Scientist: How does a small protein grip a surface where aromatic and aliphatic side chains lie among charged ones, when burying a charge costs it its water? The target is a DUF4468 domain-containing protein from Acinetobacter, and the design is a 70-residue minibinder.

Target sequence: MNKQYILLISLLLAPTVNANLPRTKPLFAQMKNNQLCIFIQDDKASLGYENRAYVYTTNLDELSSRSDDYEKIYYNIEIPKGFKNCISIPLDHIERNKPHDIFIELDKTYSFRICISDKNQIYRVDQSQKCSNELYEVKEQKAQSLLDRIFAKIKEILARLFG

Starting binder: MKLSVETIADMKRVIALARYYGAVSVEVVPAEDEGGYYATIKTEKAGDLEFRLPTEEARDRFVALARERL

Computed backbone of the complex, before any changes:
């Protein structure tokens, strides 16, 4: 393993050891071959420790058990970044019309919450952790949007100084 | 500042990550300065996972889930 990989692991695992639990980043999905195809849109992502990607689902119904959850460690895979290159979760692990938390642990944690209908359509989960009527739609995020935010902040600062 | 964990969803996610990273102990103590409780899960691979359980109900629920799943 090279110095760059060791430093990334140390940064993710060591410097924040006594700090708060990190927030998750967005996870994305589509239905592919009757399976849930999940991926991320983060160009800076790298695999986790020991070149792992850990995928885990959680049924958020309070009465659910862990027995149906999907849980798998992938080693030395290409990071799933789109429709052609995704990780597929068999729908056997996803009770229909119940909210689920889906996540991938890489160098960072990526997650989202969904429901899958009886017609195998993906729906968003609302703030009360219930299935909503809002159909899930994949939206592309570009690294350029970060640059746009930086430029907007620079413009705001300049306006305060010279306005 | 510690992230507050109150919902079943967040508790299940924390516990799954703790299992993945090799949890070895769980400690929950009163947060006398802020109210509620501080939880620490020591792990083999990710060090300590630290968070706040804002109420006694959240503490009891977390402990029950941790005992069941860890």
């Amino acid at each position: 393993m090279n110095k760059q990989y060791i430093l990334l692991i140390s940064l993710l695992l060591a410097p924040t050891v006594n700090a708060n639990l990190p927030r998750t980043k967005p996870l994305f999905a589509q239905m592919k071959n009757n399976q849930l195809c999940i991926f991320i849109q983060d160009d800076k992502a790298s695999l986790g420790y020991e070149n792992r990607a850990y995928v885990y689902t959680t049924n958020l119904d309070e009465l659910s058990s862990r027995s149906d959850d999907y849980e798998k460690i992938y080693y030395n895979i290409e990071i799933p970044k789109g429709f052609k290159n995704c990780i597929s979760i068999p729908l056997d692990h996803i009770e229909r019309n119940k909210p689920h938390d889906i996540f991938i642990e890489l160098d960072k944690t990526y997650s989202f919450r969904i429901c899958i209908s009886d017609k195998n359509q993906i729906y968003r989960v609302d703030q009360s952790q219930k299935c909503s009527n809002e159909l899930y739609e994949v939206k592309e995020q570009k690294a350029q949007s970060l640059l746009d935010r930086i430029f907007a902040k620079i413009k705001e600062i300049l306006a305060r100084l010279f306005g | 500042m510690k992230l507050s964990v109150e919902t079943i969803a967040d508790m299940k996610r924390v516990i799954a990550l703790a299992r993945y990273y090799g949890a070895v102990s769980v400690e929950v103590v009163p947060a006398e300065d802020e109210g509620g409780y501080y939880a620490t899960i020591k792990t083999e691979k990710a060090g300590d996972l630290e968070f706040r359980l804002p109420t006694e109900e959240a503490r009891d629920r977390f402990v029950a889930l941790a005992r069941e799943r860890l």

Colleague: The binder lays its first helix across the target's strands and adjoining loops. All structures and outcomes here are computed, so each verdict reflects a prediction and not a measurement. We compare each variant with the reference, the best design so far.

Scientist: What does R19K do in that first helix?

Colleague: It gives a predicted loss. Binder R19 rests against target R66 despite their like charges, whereas lysine finds no lasting partner. The binder shifts, and its D10 and R13 lose their salt bridges to target R113 and D101.

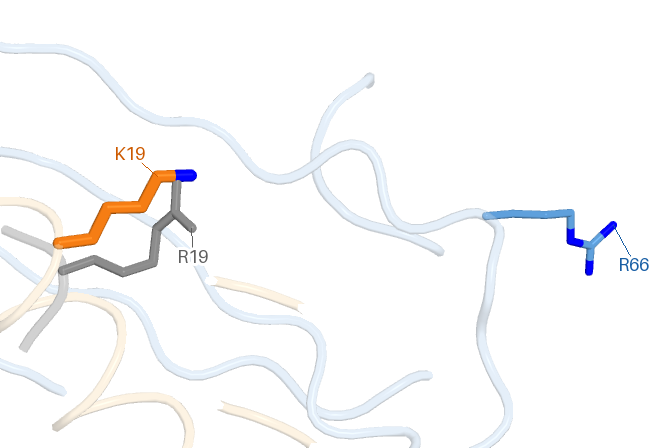
R19K beside target R66, with the old side chain gray, the new one orange and target residues blue. Throughout, dashed lines are the polar contacts of just the one model drawn; only those that persist from model to model count as bonds in the text.

Scientist: And K12R, in the same helix?

Colleague: That is predicted to diminish binding greatly. Binder K12 lies against target T58 and hydrogen-bonds to S64 and the N59 backbone. With arginine, the binder cannot be placed reliably. The charge is unchanged, which suggests that lysine's shape matters.

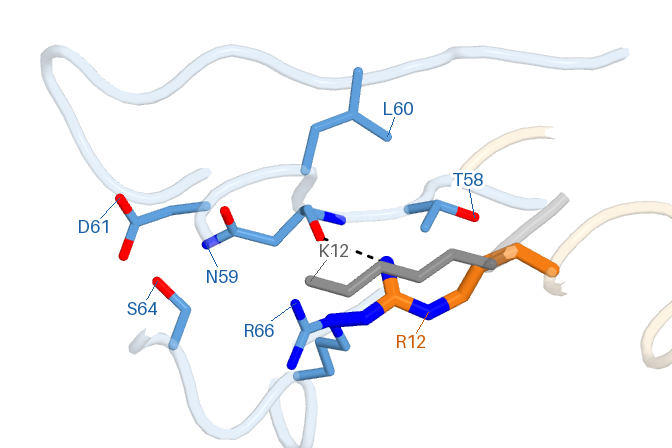
K12R with target T58, N59, L60, D61, S64 and R66.

Scientist: What about A9Q, a turn earlier?

Colleague: The predicted loss is large. Binder A9 touches target L60 in the reference, but the variant has no dependable binding arrangement. A longer, polar side chain may fit poorly where a methyl group meets leucine.

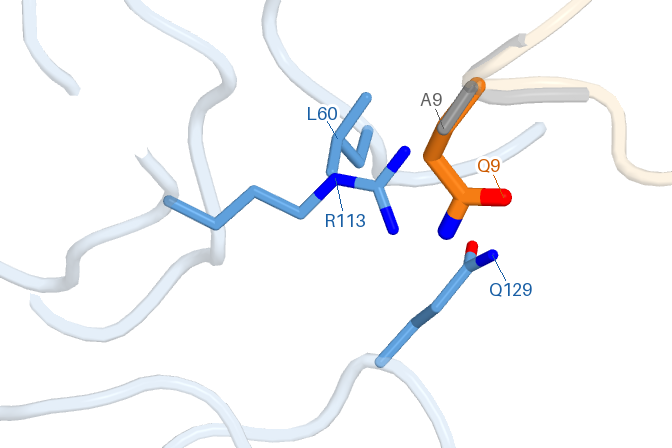
A9Q laid onto the earlier design's pose, with target L60, R113 and Q129.

Scientist: How does Y20D fare, near the end of the helix?

Colleague: Predicted binding falls steeply. Binder Y20 spreads against target Y49, R52, Y54, I73 and E105, while the variant's placement is uncertain. Aspartate probably covers too little of this patch, and it could bring negative charge near target E105.

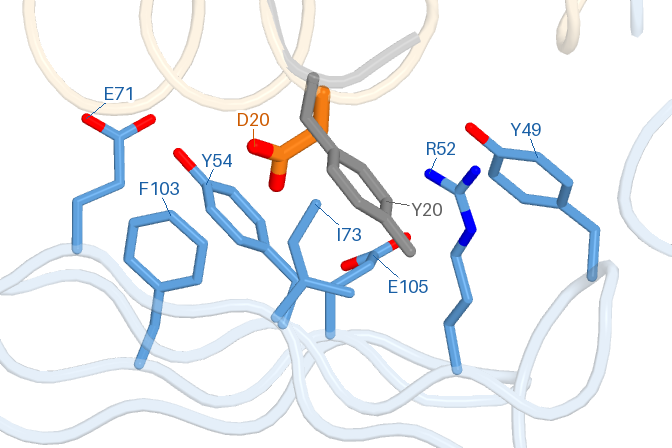
Y20D laid onto the earlier design's pose, with target residues including Y49, R52, Y54, I73 and E105.

Scientist: What happens with K45I, in a binder loop?

Colleague: It is predicted to boost binding and becomes the reference. Both side chains touch target Y49, but isoleucine plausibly offers that ring a better nonpolar partner. The binder also moves: its D10 and R13 give up their salt bridges and settle against target L21, so the benefit may not be purely local.

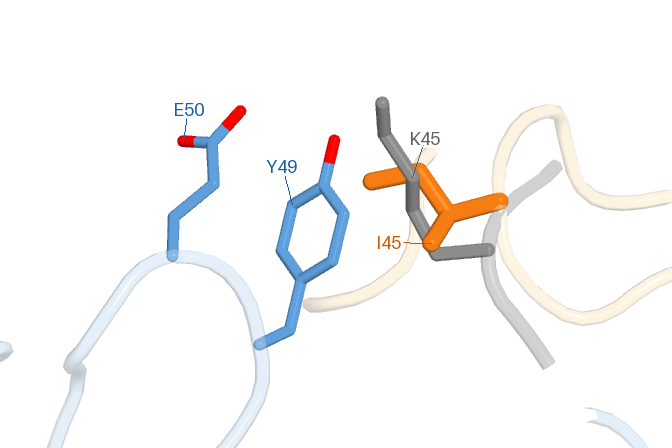
K45I beside target Y49 and E50.

Scientist: With I45 in place, what does Y20H do?

Colleague: It brings a large predicted loss. Histidine meets the same target residues that tyrosine now does, R52, Y54 and I73, but the pose changes and binder A9 leaves target L60. Together with the aspartate variant, this suggests that the patch favors tyrosine's larger ring.

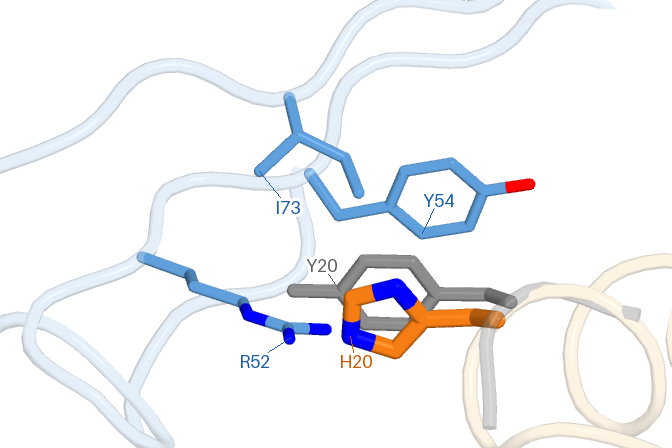
Y20H with target R52, Y54 and I73, the old binder laid onto the new pose.

Scientist: And L17Y, a turn back along the helix?

Colleague: This mutation is predicted to diminish binding. Binder L17 sits against target Y56 and E105, whereas tyrosine meets P22 in a target loop as the binder shifts. That contact apparently fails to replace those on the strands.

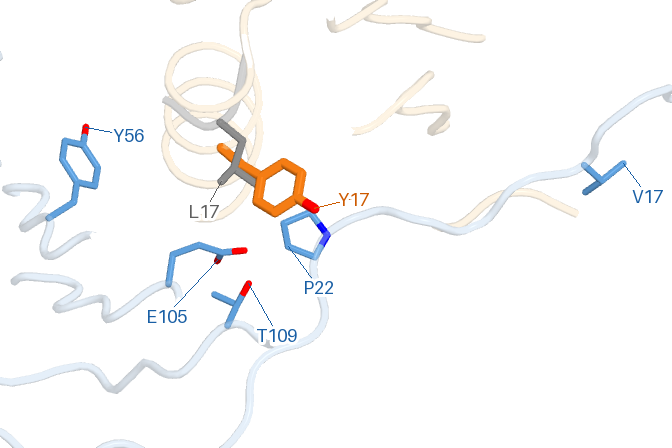
L17Y with target V17, P22, Y56, E105 and T109.

Scientist: What about L17K?

Colleague: Here the predicted loss is large. Lysine forms a salt bridge with target E105, but leucine's packing disappears, the pose moves, and binder Y21 loses its hydrogen bond to E105. The new ion pair may not repay the cost of stripping water from both charges.

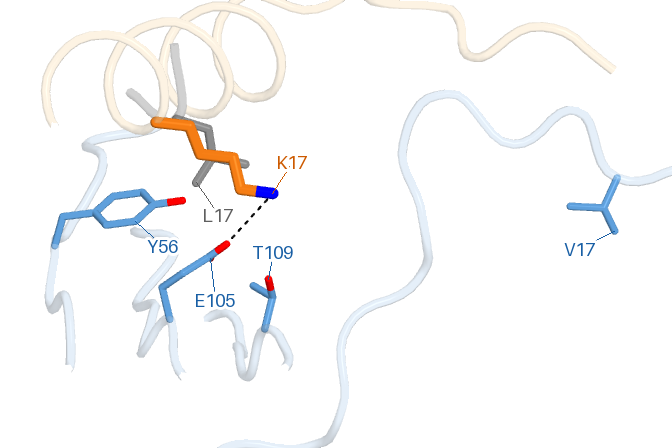
L17K with target V17, Y56, E105 and T109.

Scientist: How does R19K behave in the reference carrying I45?

Colleague: It is predicted to diminish binding sharply. Binder R19 now both touches target R66 and forms a salt bridge with target E71. Lysine keeps only the bridge, and the shifted binder loses its A9 contact with target L60. Arginine's broad, flat end seems to supply something beyond charge.

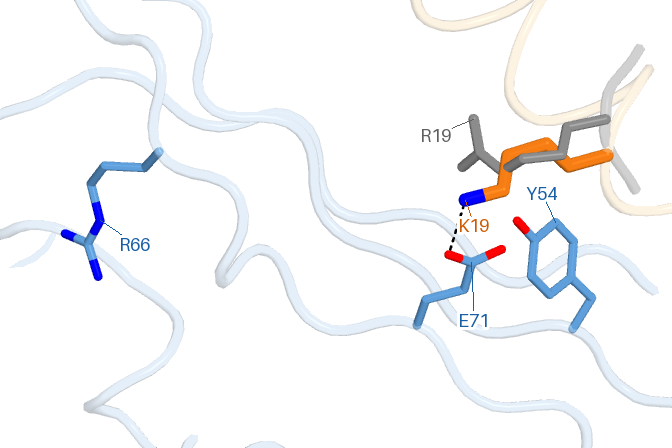
R19K with target Y54, R66 and E71.

Scientist: What does A16M do, also in the first helix?

Colleague: It yields a predicted gain, so M16 joins I45 in the reference. Alanine touches only target Y56. Methionine keeps that contact, reaches target E71 and adds a backbone hydrogen bond with target Y54. Its flexible chain probably fills spare room over the strands, although the pose adjusts and binder Y21 loses its hydrogen bond to target E105.

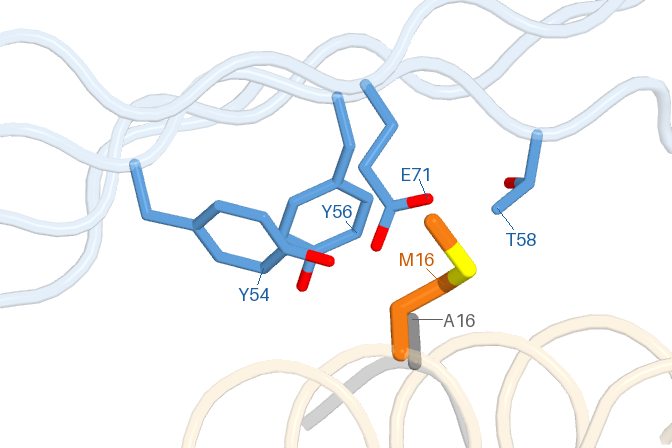
A16M with target Y54, Y56, T58 and E71.

Scientist: And L17R next door?

Colleague: Predicted binding is essentially unchanged, and L17 stays. Leucine now touches target E105. Arginine forms a salt bridge with that glutamate, lies against target P22 and hydrogen-bonds to the target's N20 backbone. These extra contacts may just offset the cost of burying a charge, though the lysine variant lacks M16 and is an imperfect comparison.

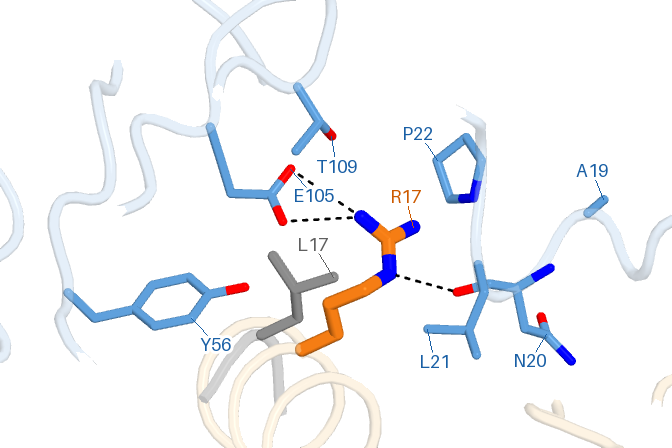
L17R with target residues including N20, P22, Y56 and E105.

Scientist: What comes of R19Y?

Colleague: A predicted loss. Tyrosine rests on target E71 but cannot make arginine's salt bridge. Binder R69 switches its own bridge from target D69 to E71, and binder M16 loses the hydrogen bond with target Y54. Given the lysine variants too, position 19 appears to favor arginine's combination of charge and shape.

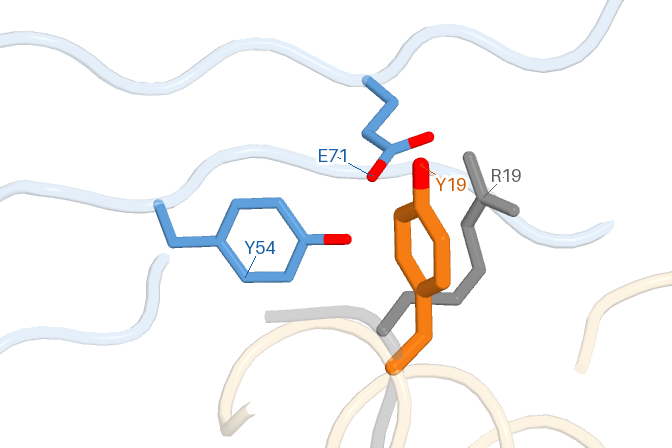
R19Y beside target Y54 and E71.

Scientist: How about G35D, in the binder's second strand?

Colleague: The prediction is neutral, and the reference stands. Neither glycine nor aspartate makes lasting contact with the target, which fits that result, although the pose does shift.

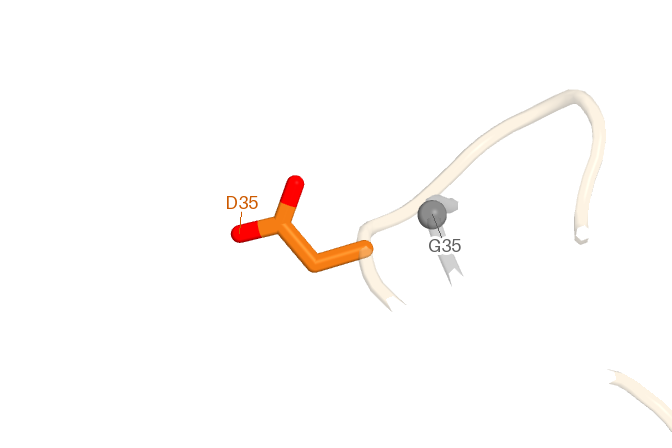
G35D, with no target residue close enough to be drawn.

Scientist: What if I8V and R13A come together in the first helix?

Colleague: The pair produces a large predicted loss. Binder I8 presses against target E62, which valine only grazes. Binder R13 touches target L21 and F103 and hydrogen-bonds to the P22 backbone, while alanine retains only F103. As the binder moves, some polar contacts return and others break. Shorter side chains probably cover the surface less well, but neither mutation can be blamed alone.

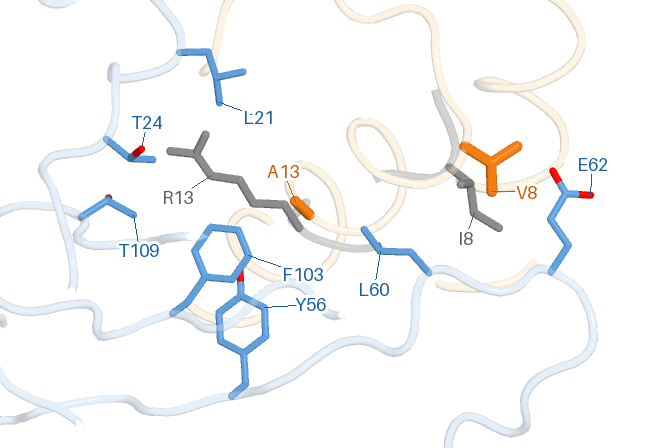
I8V and R13A with target residues including L21, L60, E62 and F103.

Scientist: And K12P?

Colleague: It is predicted to diminish binding greatly. Proline still touches target T58 but lacks lysine's hydrogen bond to the target's N59 backbone. In the altered pose, binder I8 leaves target E62 and binder M16 loses its hydrogen bond. Proline may distort the helix, and both mutations at this position suggest a need for lysine's particular reach and tip.

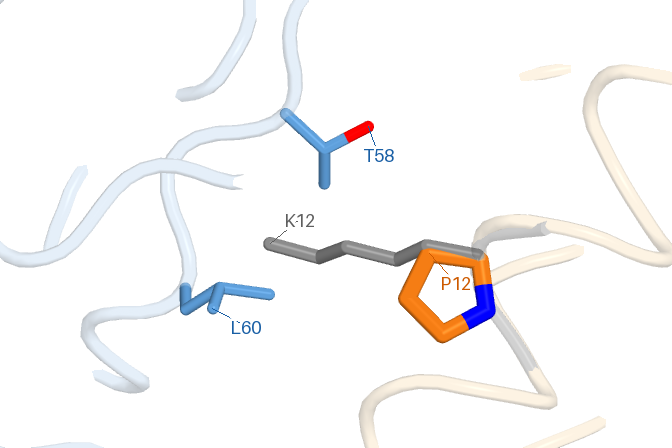
K12P with target T58 and L60, the old binder laid onto the new pose.

Scientist: What about D10F in the first helix, with L49Y in the binder's third strand?

Colleague: Together they are predicted to boost binding, and both enter the reference. Phenylalanine replaces aspartate against target L21, and binder Y49 reaches that same leucine, where L49 has no regular target contact. Aromatic rings plausibly suit this nonpolar side chain better than a carboxylate does. The pose also changes: binder V5 meets target L60 and Q129, and binder E6 forms a salt bridge with target R113, while binder R61 loses its bridge to target E62. The two mutations' contributions cannot be separated.

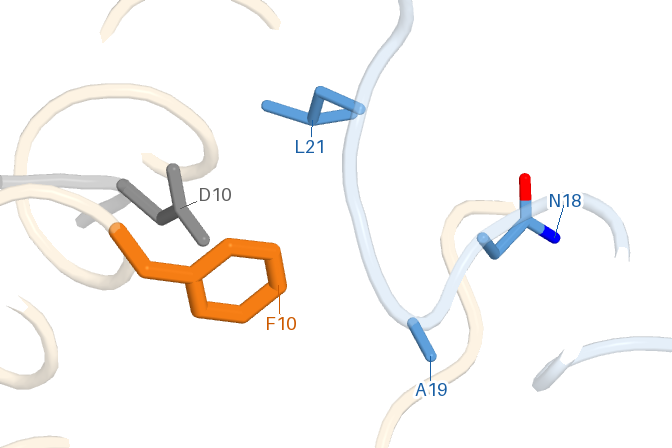
D10F with target N18, A19 and L21.

Scientist: What does E50Q do, in that same strand?

Colleague: It leaves predicted binding about level and is not carried forward. Binder E50 only brushes target S10 and A14, whereas Q50 makes a backbone-to-backbone hydrogen bond with target A19. The contacts do not explain why that bond brings no benefit.

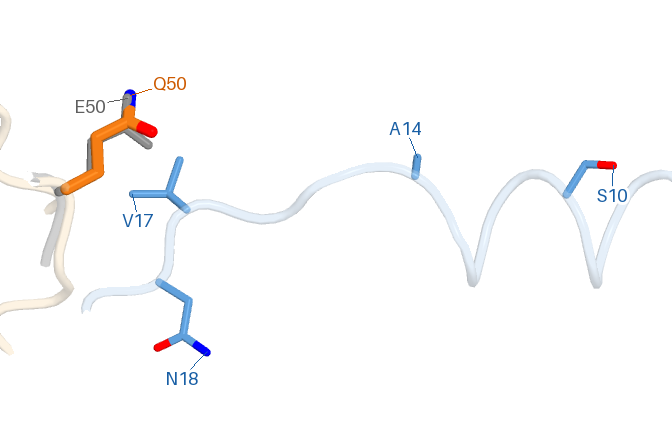
E50Q with target S10, A14, V17 and N18.

Scientist: Which design is best overall?

Colleague: The one carrying D10F, A16M, K45I and L49Y. It shows a large predicted gain over the start, and its interface is modelled with confidence.

Final binder: MKLSVETIAFMKRVIMLARYYGAVSVEVVPAEDEGGYYATIKTEIAGDYEFRLPTEEARDRFVALARERL

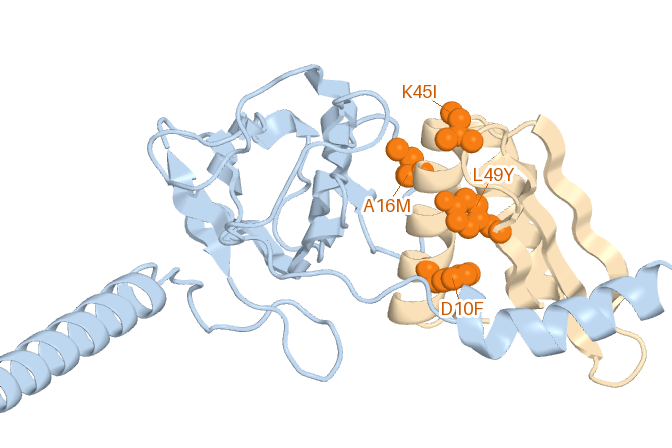
The whole final complex, with the target pale blue, the binder pale orange and side chains that differ from the start as orange spheres.

Scientist: So what does this target want from a binder?

Colleague: The predictions favor a closely fitted helix. That means small A9 against target L60, K12 reaching the target's N59 backbone, flexible M16 over target Y56 and E71, R19 paired with target E71, and the Y20 ring across target R52, Y54 and I73. Binder I8 and R13 are best retained, judging by their joint replacement, and position 17 accepts leucine or arginine beside target E105.

Around that core, they favor isoleucine at binder position 45 against target Y49, and aromatic rings at binder positions 10 and 49, as a pair, around target L21. They disfavor glutamine at 9, arginine or proline at 12, lysine or tyrosine at 17 or 19, and smaller polar residues at 20. Fit and nonpolar coverage appear to matter most, since preserving a charge or adding a salt bridge does not by itself secure predicted binding.